Mutations in a nanobody designed against an archaeal KEOPS complex subunit

The target is a subunit of the archaeal KEOPS complex, with the sequence: MPEASTTIDIHYEDSKTARSIMEAISPDNLDAPEGIDVAAKVEGNTLKISISCSRDIGSLLSTVDDLLSCIQAAESAIDKIEK

The starting nanobody, numbered sequentially like the target, is: QVQLVESGGGLVQAGGSLRLSCAASGRTSSIVQMGWFRQAQGKEREFVATIDLSDGSTYYTNSVKGRFTISRDDATNTVYLQMNSLKPEDTAIYYCAASNIDVPLRPGREKRYKYWGQGTQVTVSS

Backbone model:
Amino acid sequence: MPEASTTIDIHYEDSKTARSIMEAISPDNLDAPEGIDVAAKVEGNTLKISISCSRDIGSLLSTVDDLLSCIQAAESAIDKIEK
Amino acid sequence: QVQLVESGGGLVQAGGSLRLSCAASGRTSSIVQMGWFRQAQGKEREFVATIDLSDGSTYYTNSVKGRFTISRDDATNTVYLQMNSLKPEDTAIYYCAASNIDVPLRPGREKRYKYWGQGTQVTVSS
Repeated sequence: MPEASTTIDIHYEDSKTARSIMEAISPDNLDAPEGIDVAAKVEGNTLKISISCSRDIGSLLSTVDDLLSCIQAAESAIDKIEK
Repeated sequence: QVQLVESGGGLVQAGGSLRLSCAASGRTSSIVQMGWFRQAQGKEREFVATIDLSDGSTYYTNSVKGRFTISRDDATNTVYLQMNSLKPEDTAIYYCAASNIDVPLRPGREKRYKYWGQGTQVTVSS
């Protein structure tokens, strides 16, 4: 009974980076709120994320914003490690 | 790593026109969205316009529709903001922004944009 869903495509310069970000945002590393399902996969250099929310579109938009903030933090951490 | 450099700002009388440019350099192959935000003194930064670099789709904030046009030059990784019929209310620092993220919902949200320019001042006098 999902009320809303969306997809997010994040483009990187290489697939190694895309996979590193995917692992950083895995369910084991995030406290997913109730009613939110997040799935991620890497295709080529692109991280593809599907989000479904059983509540409403306002909850979906908030979840998208929070996820993107986490992704930006992970990207910053990876940039500092890679040389 | 992407660097954005704005140009074209300045002083213009109300009713006049200005054209802003934003050149992107560095590792730009993953950039899929570019746009403009502005910040007037004492106010929060606000979305102005954005363009999807894959299909050319544009999106504008309501207060600039019909007056501003965003466009791109694929050959030089440059986007432009043509600002016509300028009003004193358009006075602000204009920032170029770029993103490697496609989200179908609300493409003008500031959190979607990873890279930012230094800003260029636009002043519209009456």

All structures and outcomes described here are model predictions, and none has been checked by experiment.

The first mutant, S29->Y/S30->H/L105->S, ranks lower than the starting design. It replaces two small CDR1 serines with aromatic residues and a CDR3 leucine with a polar one. Neither design settles into a reliable position on the target, so contacts cannot explain the difference.

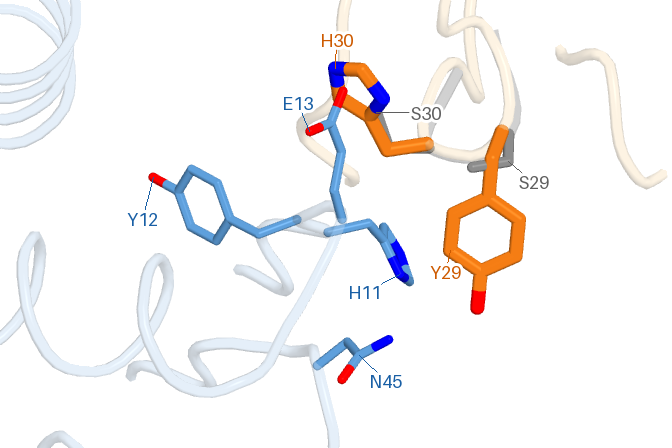
Binder S29->Y/S30->H near target H11, Y12 and E13, with old side chains in gray, new ones in orange and target residues in blue. Only one of the repeated predictions is pictured each time, with dashes for its possible hydrogen bonds; the text counts only contacts that most of the models share.

S29->N/L105->Y/K114->D is inferior to the start by the score. It puts an amide in CDR1, adds a ring to CDR3 and reverses a charge in that loop. The placement remains uncertain, and the decline cannot be assigned to any one mutation.

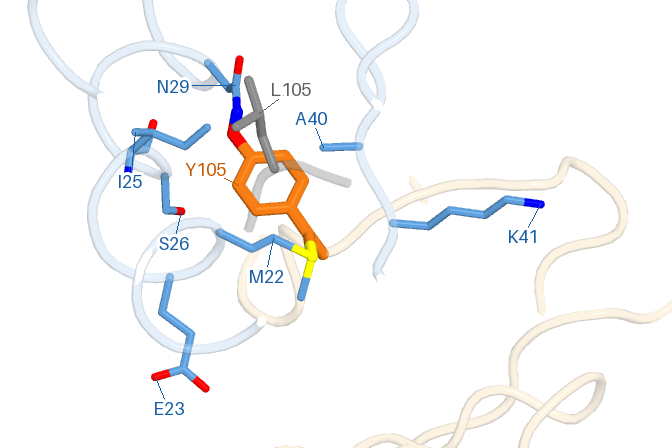
Binder L105->Y near target M22, E23, I25 and S26, with the old binder laid onto the new pose.

With N100->H/L105->I, both in CDR3, predicted binding is weaker than for the start. An imidazole ring replaces an amide and leucine gives way to its beta-branched isomer, but no dependable interface appears.

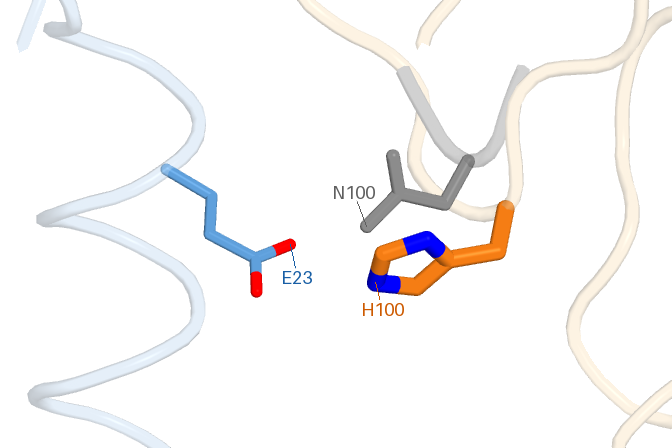
Binder N100->H near target E23, with the old binder laid onto the new pose.

The single mutation N100->S also ranks lower. It shortens a polar CDR3 side chain, and the model again offers no trustworthy contacts to account for the result.

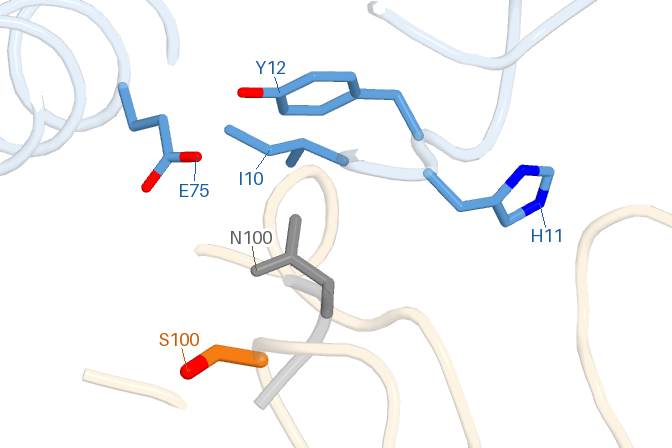
Binder N100->S with target I10, H11, Y12 and E75.

L105->F/K111->Y scores about level with the start, which remains the running best. This mutant does adopt a defined pose. Binder F105 lies against target T6, L61 and V64, while binder Y111 rests on target D65 and L68 and hydrogen-bonds to D65 through its side chain and to Q72 through its backbone. The rings find nonpolar surface on a target helix, though without a net gain.

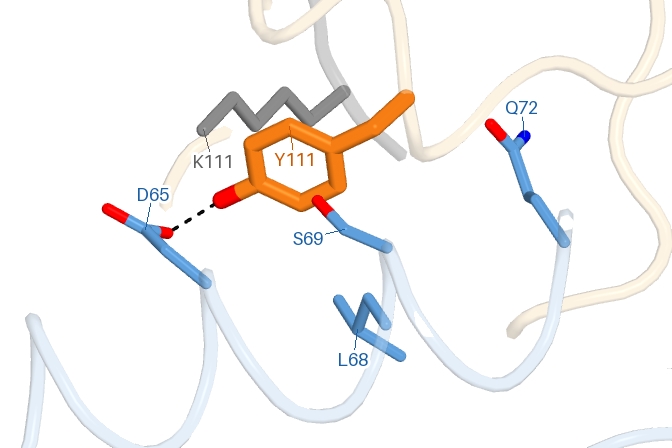
Binder K111->Y with target D65, L68, S69 and Q72.

L105->I alone leaves the ranking essentially unchanged. The side chain keeps its size and hydrophobicity, and the binder's position is still unresolved.

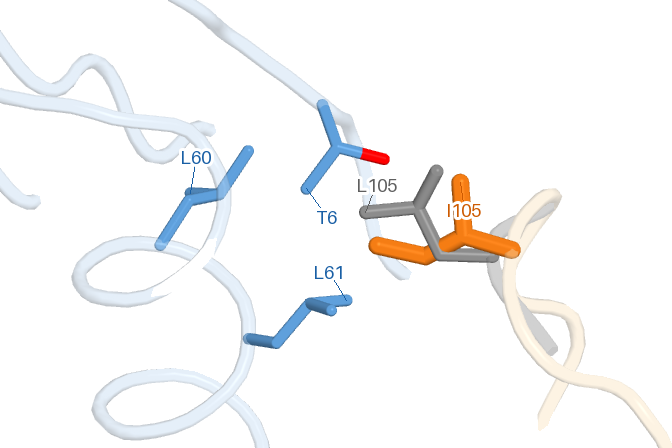
Binder L105->I with target T6, L60 and L61.

S29->P is predicted to bind worse than the start. Proline removes a hydroxyl and a backbone NH from CDR1 and restricts the loop, but with no credible pose it is unclear which of these matters.

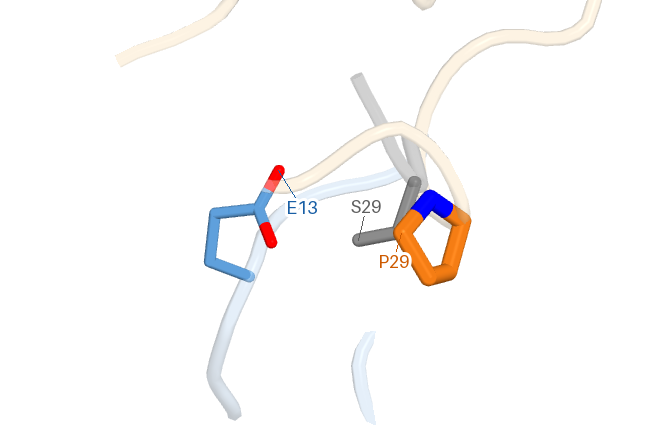
Binder S29->P with target E13.

N100->H/L105->I/R112->F is far superior by the score and becomes the running best. CDR3 now has a defined seat. Binder H100 nestles against target I10, H11 and Y12, forms a backbone-to-backbone hydrogen bond with H11 and reaches E75 with a side-chain hydrogen bond. Binder I105 contacts target T6 and L61, and binder F112 covers target L68.

Because N100->H/L105->I ranked below the start, R112->F is what makes the difference on this background. A phenyl ring probably suits the nonpolar helix surface at target L68 better than a charged arginine does. Whether it would suffice without the other two mutations is untested.

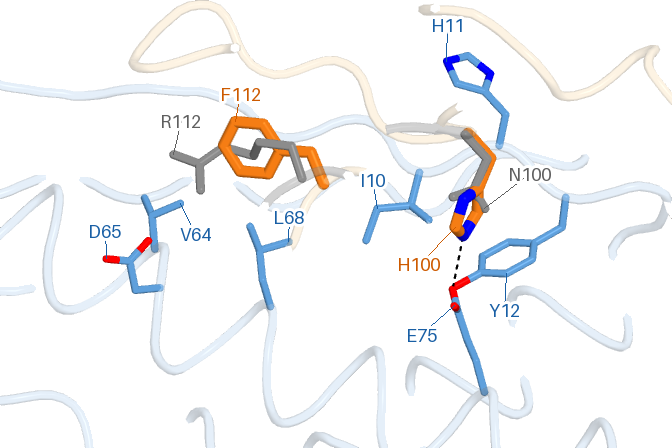
Binder N100->H/R112->F with target I10, H11, Y12, L68 and E75.

K111->N makes little difference to predicted binding and is not kept. The binder's CDR3 lysine lies against target L68 and hydrogen-bonds to S69. Asparagine gives up both contacts but preserves the hydrogen bond from the binder backbone to target Q72, suggesting that the lysine side chain contributes little.

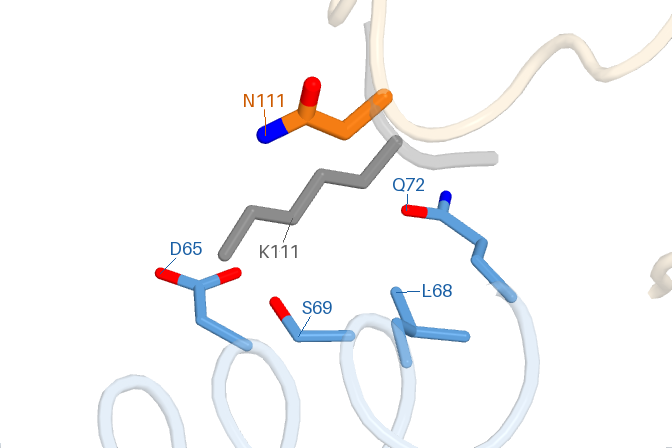
Binder K111->N with target D65, L68, S69 and Q72.

I101->M/F112->S ranks far lower than the running best. Before mutation, binder I101 in CDR3 contacts target I10 and L68, and F112 also lies on L68. Afterwards the pose is no longer reliable. Trading a ring for a small hydroxyl plausibly uncovers this hydrophobic patch, although the more flexible methionine may share responsibility.

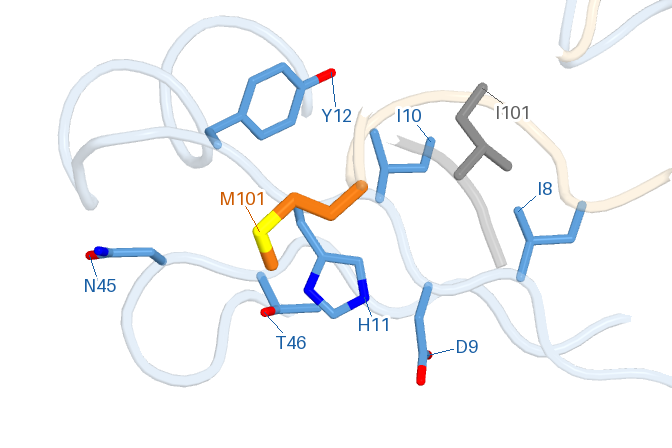
Binder I101->M near target I8, D9, I10 and H11, with the mutant laid onto the earlier design's pose.

For V32->Q/R109->H, predicted binding is much weaker. Binder V32 in CDR1 had rested on target H11, and R109 in CDR3 had formed a salt bridge with target D65. The mutant has a longer, polar residue at the first site and a mostly neutral one at the second, and it loses its defined placement. The two effects cannot be separated.

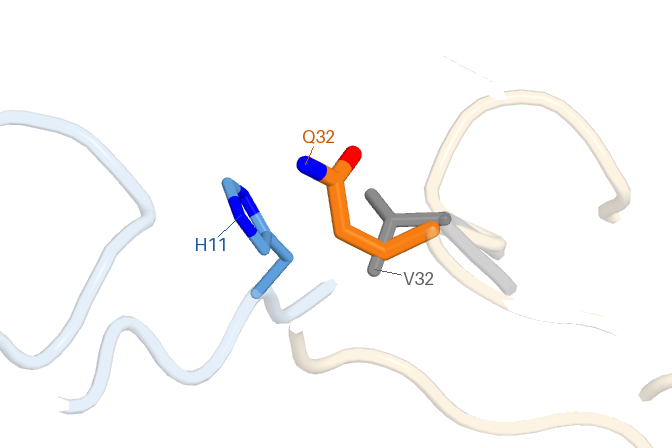
Binder V32->Q near target H11, with the mutant laid onto the earlier design's pose.

R109->L by itself is also far inferior by the score. Leucine cannot form the salt bridge with target D65, and the pose becomes uncertain. A hydrophobic side chain may be poorly suited to this spot beside a carboxylate, but the result does not establish that a positive charge is required.

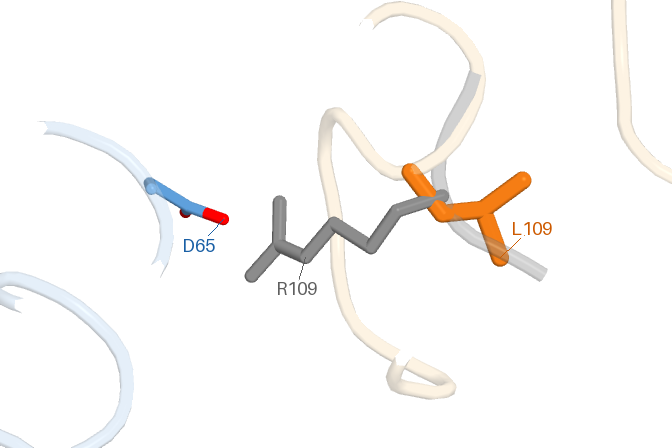
Binder R109->L near target D65, with the mutant laid onto the earlier design's pose.

D52->T, in CDR2, is predicted to bind better and is carried forward in the new running best. Neither the aspartate nor the threonine makes lasting contact with the target, and the only gain is that binder K111 now packs against target S69. The benefit may be indirect, through loop shape or the removal of a negative charge from a binder facing an acidic surface. The contacts alone do not explain it.

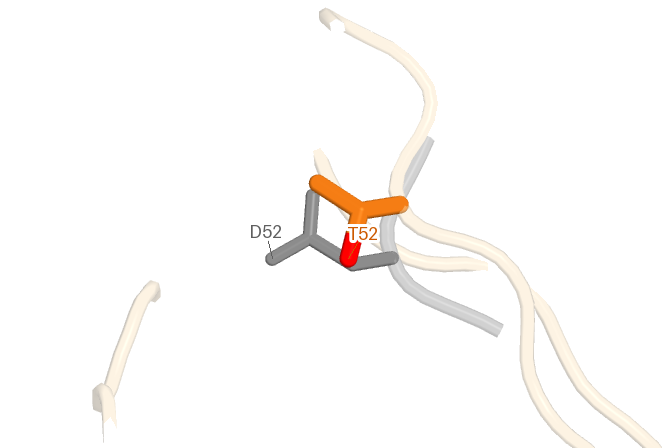
Binder D52->T, with no target residue close enough to be drawn.

H100->W ranks far below this running best. The binder's histidine fits against target I10, H11 and Y12 while hydrogen-bonding to H11 and E75, whereas the tryptophan mutant has no dependable pose. The larger indole probably cannot occupy the same space while preserving those bonds.

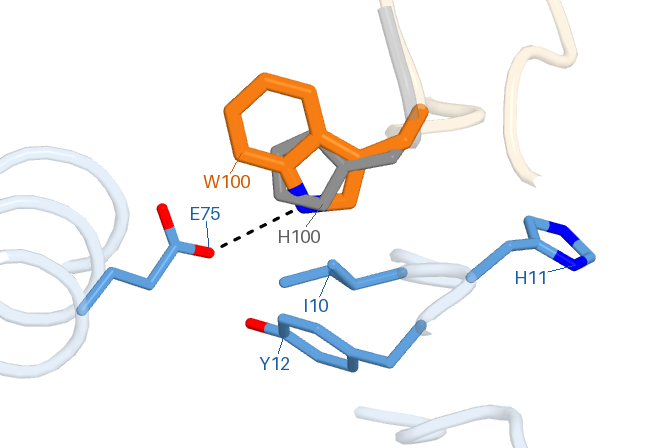
Binder H100->W with target I10, H11, Y12 and E75.

S29->W/S30->D/K114->R is predicted to bind much worse. In the running best, both CDR1 serines hydrogen-bond to target E13, S30 also lies against target H11 and Y12, and binder K114 forms salt bridges with target E75 and D79. The mutant cannot be placed reliably. Tryptophan may crowd the target loop and aspartate may repel E13, while arginine at least keeps the positive charge, but no mutation is tested alone.

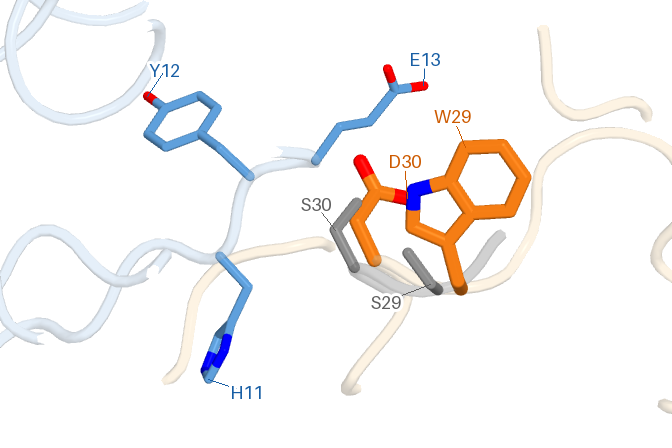
Binder S29->W/S30->D with target H11, Y12 and E13.

P104->S/R109->D, both in CDR3, is superior by the score and becomes the running best. Binder P104 only grazes target T6 and T7, and the serine has no persistent contact. Binder D109 gives up the salt bridge and places a like charge near target D65, which would normally be unfavorable. However, binder R106 now pairs with D65 and packs against target L61, while binder K111 loses its packing on target L68 and its hydrogen bonds to S69 and the D65 backbone.

The loop appears to rearrange, perhaps helped by removal of the proline, so that another arginine serves D65. R109 is therefore dispensable in this setting, despite the poor results with histidine and leucine. Neither mutation can be credited individually.

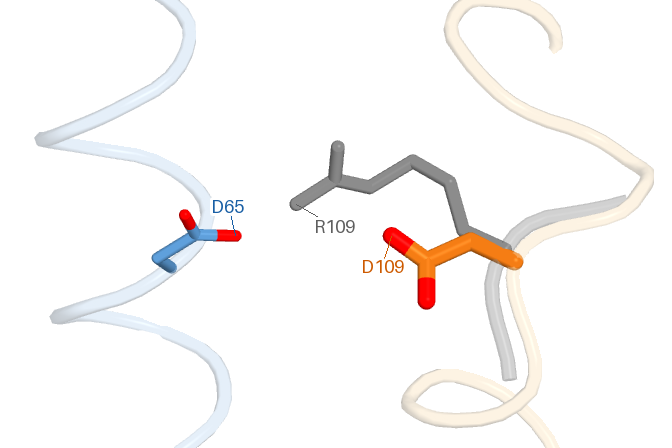
Binder R109->D with target D65.

With H100->N/D102->G, predicted binding is weaker than for the running best. Binder N100 keeps the backbone pairing with target H11 and adds a side-chain bond to that residue's backbone, but it loses the histidine's packing on target I10, H11, Y12 and E75 and its hydrogen bond to E75. Binder G102 retains the backbone pairing with target D9. The lost ring contacts are a likely cause, though glycine may also loosen CDR3.

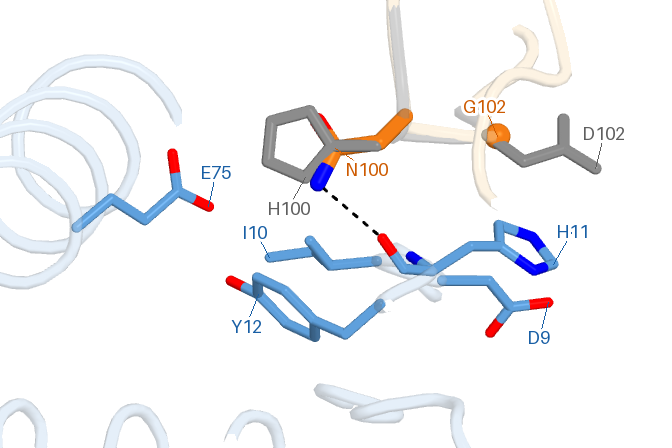
Binder H100->N/D102->G with target D9, I10, H11, Y12 and E75.

The best design overall carries D52->T/N100->H/P104->S/L105->I/R109->D/R112->F. It ranks far higher than the start, and its interface is predicted with moderate confidence.

Its sequence is: QVQLVESGGGLVQAGGSLRLSCAASGRTSSIVQMGWFRQAQGKEREFVATITLSDGSTYYTNSVKGRFTISRDDATNTVYLQMNSLKPEDTAIYYCAASHIDVSIRPGDEKFYKYWGQGTQVTVSS

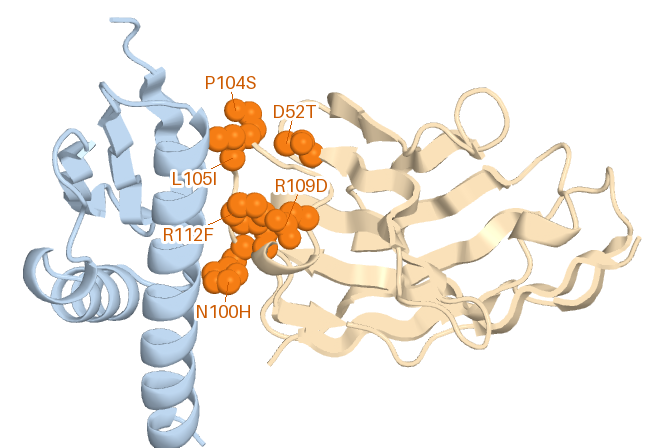
The whole final complex, with the target in pale blue, the binder in pale orange and side chains that differ from the start as orange spheres.

Against this target, the predictions favor a CDR3 that runs along the strand from I8 to H11 and covers the neighboring helix. Binder positions 100 and 102 pair through their backbones with target H11 and D9. Histidine is the preferred residue tried at 100, probably because its compact ring can both pack and hydrogen-bond to target E75. Nonpolar side chains supply much of the remaining contact: binder V32 on target H11, I101 on I10, V103 on I8, I105 on L61, and F112 on V64 and L68. The phenylalanine has the clearest evidence behind it.

Around this core, the modelled interface matches target acids with hydrogen-bond donors and positive charges. Binder S29 and S30 bond to target E13, with R27 packed alongside. Binder R106 and K111 form salt bridges with target D65, although K111 was replaceable when tested, and binder K114 pairs with target E75 and D79. Away from direct contact, threonine is favored over aspartate at binder position 52.

The predictions disfavor tryptophan at binder position 100 and, less firmly, bulky or acidic residues at 29 and 30 and small polar or charged ones at 112. They also argue against removing R109 unless another basic residue can take over at target D65.